# Fitting an antibody to a heavy-metal-associated domain

The surface this binder covers is mostly helical: a stretch rich in lysine and arginine, a cysteine-bearing loop leading into it, and the end of a neighbouring helix with the turn that follows. It belongs to a heavy-metal-associated domain-containing protein from Verrucomicrobiota, and the binder is an antibody Fv. All structures and outcomes here are computed predictions, not measurements, and real binding may differ.

Target: METNLQNDGTETRRIGIAGMTCEKCVRRVEKALRGVDGVRDVQVDLNSAVATVRFETARTNIASLHEALLQSGYRPSAEMPV

Starting antibody: VH: EVKLVESGGDLVKPGGSLKLSCAASGFTFSEYFMSWVRQTPDKRLEWVATIIESGSSTYYPDSVKGRFTISRDNAKNTLYLQIDSLKSEDTAIYFCARDDVTEGLDYWGQGTSVTVSS VL: DIVMTQSPATLSVTPGDRVSLSCRASQTIVIFLHWYQQKSHESPRLLIKFASTLASGIPSRFSGSGSGSDFTLSINSVEPEDVGVYYCQNDVSSPITFGGGTKLEIK

A model of the two together, with the target as the first chain:
């Protein structure tokens, strides 16, 4: 049930990214996620193919992040934070 | 105005080496990937190298890997391509292109001609 | 390597015709497909990015469609200035590959 350990109105999620195979992919994913209103921080790791996103829950949600990725040509996986 | 100007193309013998340069202006060079694309006499386009913003990662097709080296000098706004062990199939016009990850290859230079002939 | 196959090799058309140029990828490239135009004695110019988005400064008579492995460039009313060679490009991953081109010419 708890997916956010932060009390500043933000939540951090890890999103697996299908099809992310090079540095160009990393830049595209970063740009797509940072373009979502309410996103505060994006870290993308190519080797694990995971984006770590911190966002304001009052302004956005995980579904909006997934939609931004889909619109940019990347399919999010169903992986959740561990 | 974005401008890319290639130089260094020449007539060379098989087995020789050549270094191409591309002078960039009109944009913040260090913020972009850069690529080299060549056009062979039959008008086919072939990508030959890409380098990320910092220069720390480079990519090549198998056809040139080990012979071609892309590099950049961000202080001089200049892209380079070192071409070693030249073969007749390397004969082409070599274009420098800005590789915008959200736009594709959005600006191209006019090209520099490389001819490999004995 | 992803092979990009363009057809037809040559199109001969009359100004005002609607034309379609085909590009097929040997495996899915999702939407990471760009189209370029090269006029005689010029460098290639970006026309369409990401399968369907018009590049800056490109006339609205050009459009792109498709996803996955089958893509189309359309010109809804060909103008004499459109003469040239059109290339599609895979940009999904390394290696970046181009199609062999479609030459558009006026009858």
């Amino acid at each position: 049930m708890e997916t956010n350990l932060q009390n500043d109105g933000t939540e951090t999620r890890r999103i697996g990214i299908a099809g992310m195979t090079c540095e160009k992919c990393v830049r595209r994913v970063e740009k797509a996620l940072r373009g979502v209103d309410g996103v505060r921080d994006v870290q993308v790791d190519l080797n694990s193919a995971v984006a770590t996103v911190r966002f304001e829950t009052a302004r956005t949600n995980i579904a909006s992040l997934h939609e931004a990725l889909l619109q940019s040509g990347y399919r999010p996986s169903a992986e959740m934070p561990v | 105005e974005v401008k890319l100007v290639e130089s260094g193309g020449d007539l060379v013998k098989p087995g020789g080496s050549l270094k191409l340069s591309c002078a960039a202006s009109g944009f913040t060079f260090s913020e972009y990937f850069m690529s080299w694309v060549r056009q062979t006499p039959d008008k086919r386009l072939e990508w030959v190298a890409t380098i990320i913003e910092s220069g720390s990662s480079t990519y090549y097709p198998d056809s040139v890997k080990g012979r071609f080296t892309i590099s950049r000098d961000n202080a001089k706004n200049t892209l380079y391509l070192q071409i070693d062990s030249l073969k007749s199939e390397d004969t082409a016009i070599y274009f420098c292109a800005r590789d915008d990850v959200t736009e594709g290859l959005d600006y191209w230079g006019q090209g520099t001609s490389v001819t490999v002939s004995s | 390597d992803i092979v990009m196959t363009q057809s037809p090799a040559t199109l001969s058309v009359t100004p005002g015709d609607r034309v379609s140029l085909s590009c097929r990828a040997s495996q899915t490239i999702v939407i990471f497909l760009h189209w370029y135009q090269q006029k005689s004695h010029e460098s290639p110019r970006l026309l369409i990015k990401f399968a369907s988005t018009l590049a800056s400064g490109i006339p609205s008579r050009f459009s792109g469609s498709g996803s996955g492995s089958d893509f189309t460039l359309s010109i809804n009313s060909v103008e004499p200035e459109d003469v040239g060679v059109y290339y599609c490009q895979n940009d999904v991953s390394s290696p970046i590959t181009f199609g062999g081109g479609t030459k558009l010419e006026i009858k």

Antibody residues are marked HC (heavy chain, VH) or LC (light chain, VL), and unmarked residues are the target's. Numbering runs sequentially along each chain, without an antibody numbering scheme. Each mutant is built on the incumbent, the best design so far, and compared with it.

## CDR-H2 and the rim of the site

HC Ser57 in CDR-H2 only grazes Glu23, and LC Ser52 in CDR-L2 has no lasting contact with the target. Would HC S57T + LC S52T be expected to bind better or worse than the starting design?

Better; predicted binding improves, and this mutant becomes the incumbent. HC Thr57 still grazes Glu23 and LC Thr52 stays clear of the target, so the contacts do not explain the gain. Branched threonine might steady either loop, but neither mutation can be credited alone.

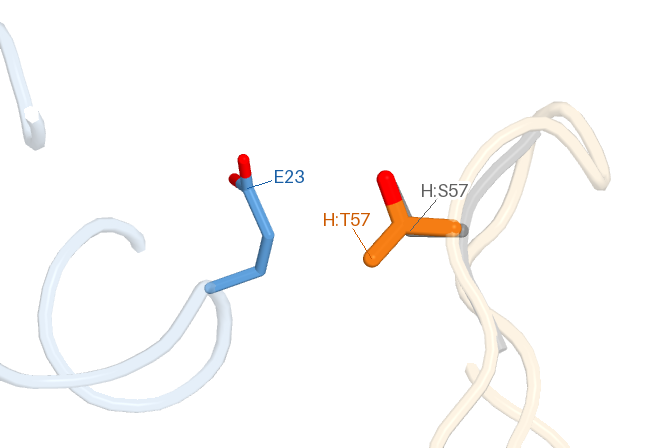
HC S57T beside Glu23, with the old side chain in gray, the new one in orange and target residues in blue. Dashes in these pictures mark polar contacts in a single prediction; the description keeps to bonds found in a majority of the models.

HC Glu53, also in CDR-H2, forms a salt bridge with Arg27. Is predicted binding better after HC E53R?

No, it is far worse, and the model cannot place the antibody with confidence. The mutation puts a positive charge opposite Arg27, probably turning attraction into repulsion.

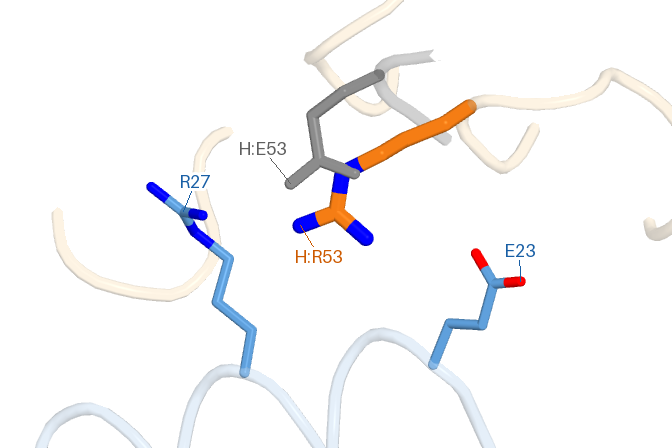
HC E53R with Glu23 and Arg27.

LC Ser93 in CDR-L3 brushes Thr21. Is LC S93A predicted to hold onto the target as well as before?

Yes, about as well, and the incumbent stays. Alanine brushes Thr21 just as serine does, which suggests that the hydroxyl contributes little.

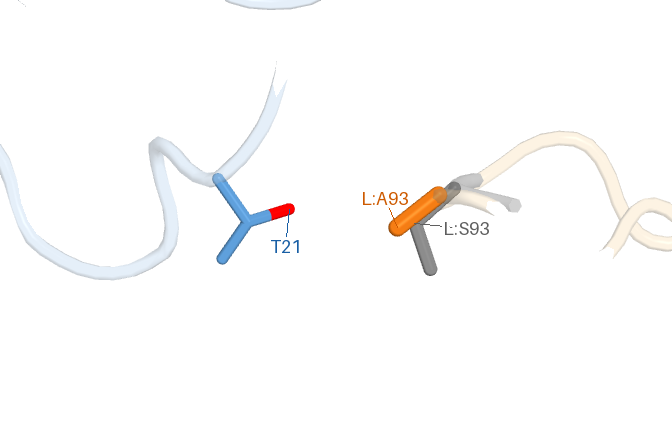
LC S93A next to Thr21.

## Along the charged helix

HC Phe33 in CDR-H1 lies against Glu23, Lys24 and Arg27, while LC Ser94 in CDR-L3 makes no steady contact. Does HC F33W + LC S94E reduce the modelled hold?

Yes, the predicted hold is greatly reduced, and no reliable pose emerges. Tryptophan may be too bulky for the space along the helix, though the added glutamate could equally be responsible.

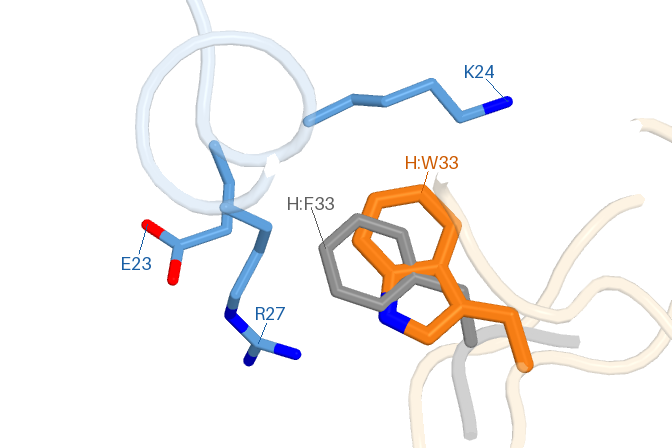
HC F33W with Glu23, Lys24 and Arg27.

LC Asp91 in CDR-L3 forms salt bridges with Lys24 and Arg28, plus a backbone hydrogen bond with Arg28. Might LC D91Q be expected to bind more poorly?

Yes, much poorer binding is expected, and the binding mode becomes uncertain. Glutamine can form hydrogen bonds, but it is longer and uncharged. Since nothing else changes, a short acidic side chain appears essential beside these basic residues.

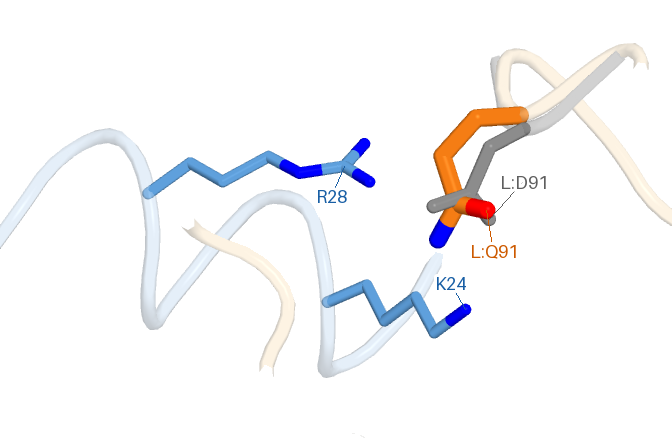
LC D91Q laid onto the earlier design's pose, with Lys24 and Arg28.

HC Ile52 in CDR-H2 rests against Glu23. Is the binder improved by HC I52V?

It appears not; predicted binding hardly changes, and the mutation is not kept. Valine, also branched and nonpolar, maintains the contact with Glu23, so isoleucine's extra carbon seems dispensable.

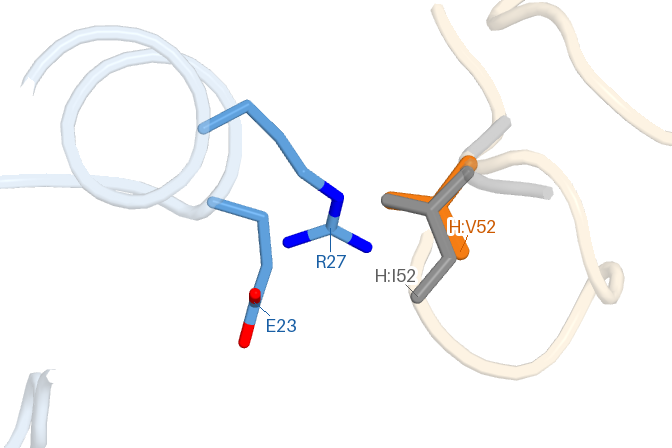
HC I52V with Glu23 and Arg27.

## The light chain's aromatic rings and CDR-H2

LC Phe32 in CDR-L1 nestles against Arg28, Gly73 and Tyr74, while HC Ile52 meets Glu23. Should HC I52P + LC F32T bind better or worse than the incumbent?

Worse; predicted binding drops steeply, and the model finds no dependable placement. Threonine is probably too small to cover the same surface as a ring, and proline may distort CDR-H2. Either could account for the loss.

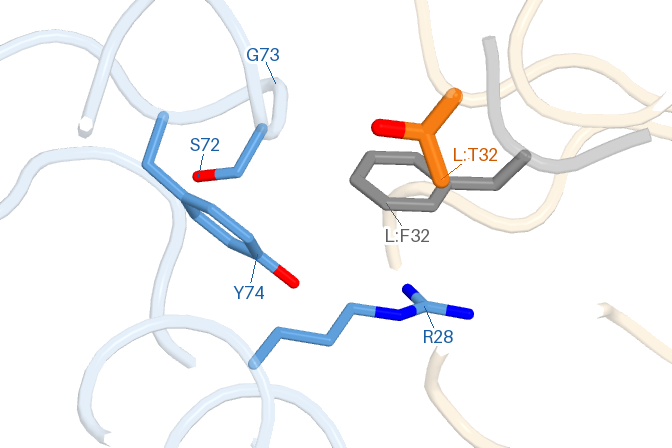
LC F32T with Arg28, Ser72, Gly73 and Tyr74.

Is predicted binding better after LC F32M + LC S93P, which replaces the ring against Arg28, Gly73 and Tyr74 along with the serine that skims Thr21?

No, it is worse. LC Met32 keeps Gly73 and Tyr74 but loses Arg28, against which LC Phe50 now settles. LC Pro93 meets Cys22 and Cys25. The new contacts may not make up for losing a flat ring beside the arginine, although proline could carry its own cost.

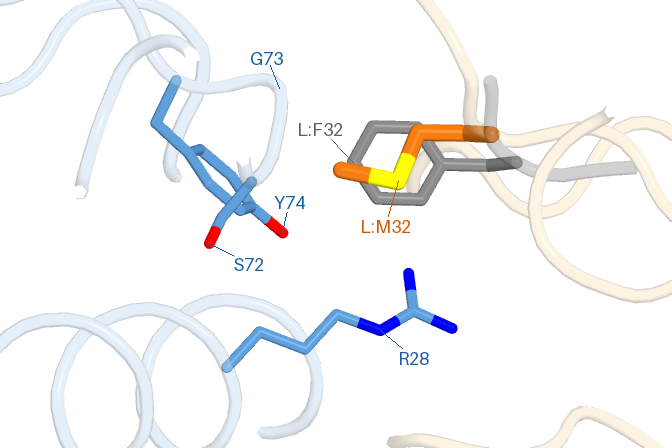
LC F32M with Arg28, Ser72, Gly73 and Tyr74.

HC Tyr59 in CDR-H2 touches Cys22 and hydrogen-bonds to the backbone of Glu23, and LC Phe32 spans Arg28, Gly73 and Tyr74. Is HC Y59D + LC F32L expected to hold on as well as the incumbent?

No, it is predicted to hold far less well. LC Leu32 retains the ring's partners, but HC Asp59 loses the hydrogen bond and scarcely reaches Cys22. The hydrogen bond from HC Thr102 to Lys31 also disappears. A short acid near the acidic Glu23 is a plausible cause, though leucine may share the blame.

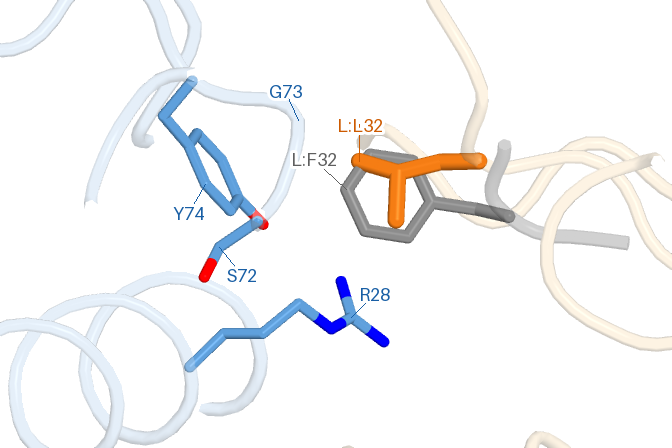
LC F32L with Arg28, Ser72, Gly73 and Tyr74.

LC Phe50 in CDR-L2 makes only glancing contact with Arg28, and HC Ile52 sits against Glu23. Does HC I52H + LC F50Y weaken the predicted hold?

Yes, severely, and the modelled pose becomes unreliable. Histidine brings a polar ring to a spot where a compact nonpolar side chain fits, and tyrosine adds a hydroxyl that may lack room. Their effects cannot be separated.

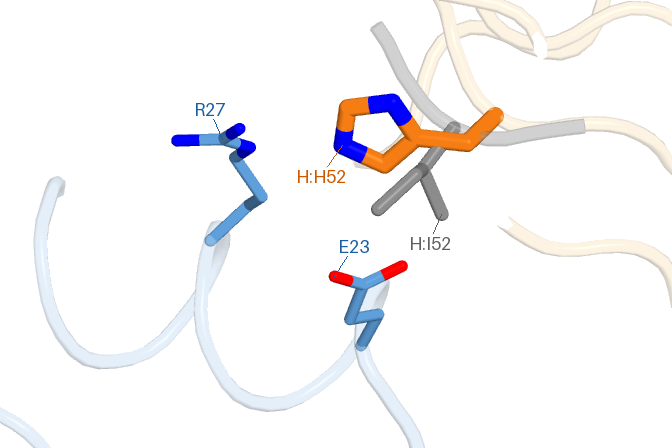
HC I52H with Glu23 and Arg27.

Might LC F50L alone, replacing that ring at the edge of Arg28, be expected to bind more poorly?

Yes, far poorer binding is expected, with no convincing pose. So light a contact does not explain so large a loss. Phenylalanine may support the neighbouring loops or shield Arg28 in a way that leucine cannot.

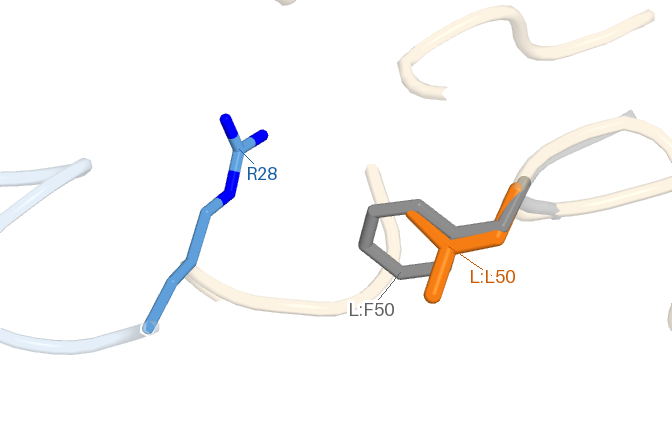
LC F50L near Arg28.

## The CDR3 loops and their neighbours

In CDR-L3, LC Val92 lightly touches Cys25 and Arg28, and LC Ile96 just reaches Lys24. Is the binder improved by LC V92I + LC I96E?

It appears so; predicted binding improves, and this mutant is the new incumbent. LC Glu96 forms a salt bridge with Lys24, while LC Ile92 grazes Thr21 and Cys25. HC Val101 and LC Phe50 also close in on Arg28. The added charge pairing is the likeliest reason, although neither mutation is tested alone.

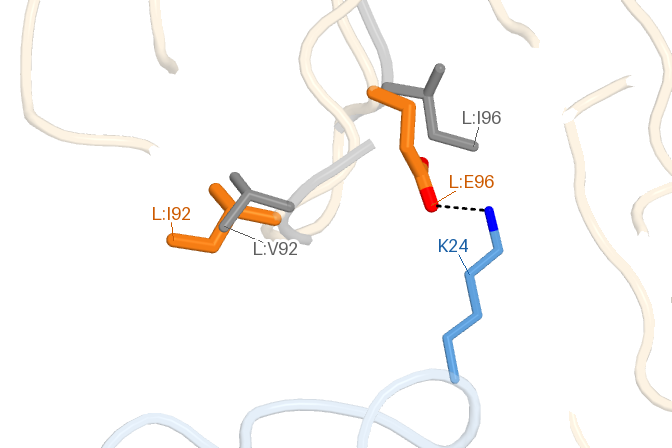
LC V92I + LC I96E with Lys24.

HC Val101 in CDR-H3 lies against Lys24, Arg27 and Arg28 and has a backbone hydrogen bond with Arg28, while HC Ile52 contacts Glu23. Would HC I52N + HC V101E be expected to bind better or worse?

Much worse, by prediction, and the complex can no longer be modelled confidently. An acid might seem suited to such basic neighbours, but valine probably fits against their hydrocarbon stems, where a charge is costly to bury. The polar asparagine could also be at fault.

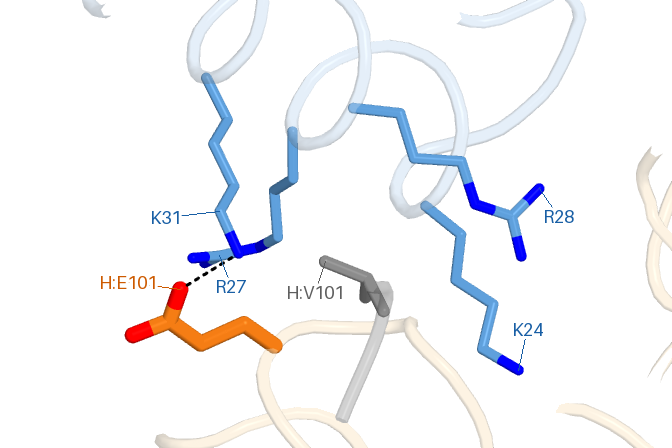
HC V101E with Lys24, Arg27, Arg28 and Lys31.

LC Pro95 in CDR-L3 has no persistent contact with the target. Is predicted binding better after LC P95L?

Yes, better, and this mutant takes over as the incumbent. Leucine makes no steady contact either, but its neighbour LC Ser94 now rests against Cys22. Removing proline's backbone constraint may let the loop settle closer to the target.

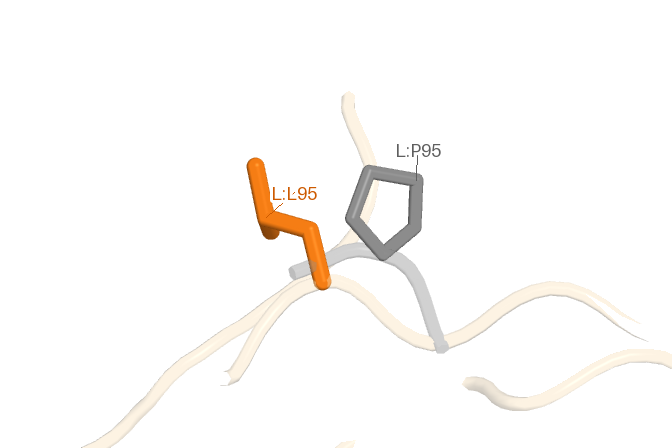
LC P95L, with no target residue close enough to be drawn.

## Around Arg27, Arg28 and Lys31

HC Glu53 pairs with Arg27, and LC Phe32 covers Arg28, Gly73 and Tyr74. Is HC E53F + LC F32H predicted to hold on as well as before?

No, the modelled hold is much weaker. HC Phe53 lies against Arg27 but cannot form the salt bridge. LC His32 hydrogen-bonds to Arg28 and keeps Tyr74, while losing Gly73. Together with HC E53R, this suggests that the acid matters, though histidine may add to the loss.

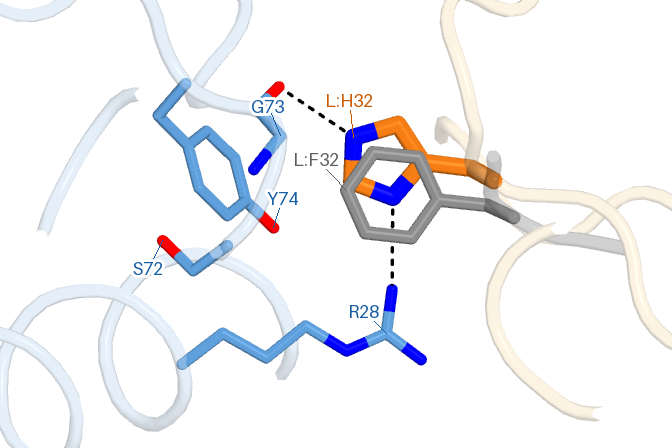
LC F32H with Arg28, Ser72, Gly73 and Tyr74.

HC Phe33 contacts Glu23, Lys24 and Arg27, and HC Asp100 in CDR-H3 grazes Lys31. Does HC F33Y + HC D100S reduce the predicted hold?

Yes, sharply. HC Tyr33 stays against Glu23 and Lys24 and hydrogen-bonds to their backbone, but loses Arg27. HC Ser100 has no steady contact, and LC Ile31 gains one with Ser72. The hydroxyl may shift the ring unfavourably, or removing an acid near Lys31 may weaken the attraction.

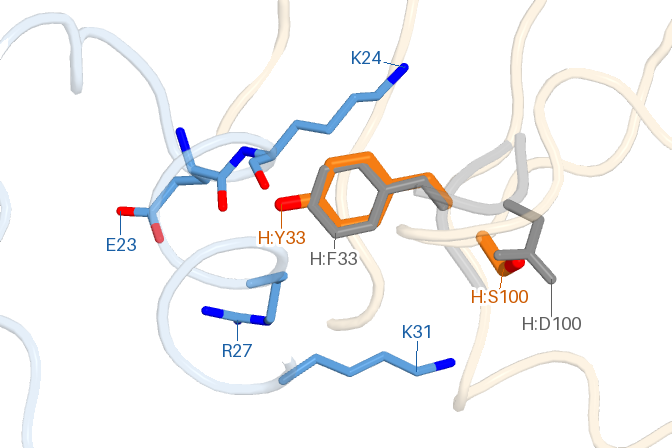
HC F33Y + HC D100S with Glu23, Lys24, Arg27 and Lys31.

## The interface as a whole

The best design carries HC S57T + LC S52T + LC V92I + LC P95L + LC I96E. It is predicted to bind far better than the starting antibody, with a confidently modelled interface.

Final antibody: VH: EVKLVESGGDLVKPGGSLKLSCAASGFTFSEYFMSWVRQTPDKRLEWVATIIESGSTTYYPDSVKGRFTISRDNAKNTLYLQIDSLKSEDTAIYFCARDDVTEGLDYWGQGTSVTVSS VL: DIVMTQSPATLSVTPGDRVSLSCRASQTIVIFLHWYQQKSHESPRLLIKFATTLASGIPSRFSGSGSGSDFTLSINSVEPEDVGVYYCQNDISSLETFGGGTKLEIK

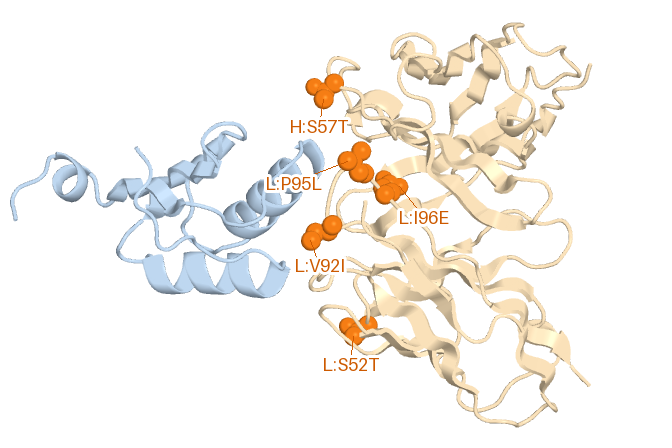
The final complex, with the target in pale blue, the antibody in pale orange and side chains that differ from the start as orange spheres.

What does this target want from a binder? The predictions favor acidic side chains facing its basic helix: HC Glu53 at Arg27, LC Asp91 at Lys24 and Arg28, and HC Asp99 and LC Glu96 at Lys24. Single mutations support this most directly for HC Glu53 and LC Asp91.

Around those charges, they favor phenylalanine at HC 33 along the helix, at LC 32 over Arg28, Gly73 and Tyr74, and at LC 50 beside Arg28. HC Tyr59 supplies a hydrogen bond to the Glu23 backbone, while compact nonpolar side chains suit HC 52 (isoleucine or valine) and HC 101 (valine). Except at LC 50, the case against replacing these rings, or putting polar residues at the nonpolar sites, rests on paired mutations.

The predictions argue against reversing or neutralizing the salt-bridging acids, adding acids merely because basic residues are near, and assuming that a ring with little contact is expendable. They favor keeping that core and refining its edges, particularly CDR-L3, where leucine at LC 95 appears to help without touching the target.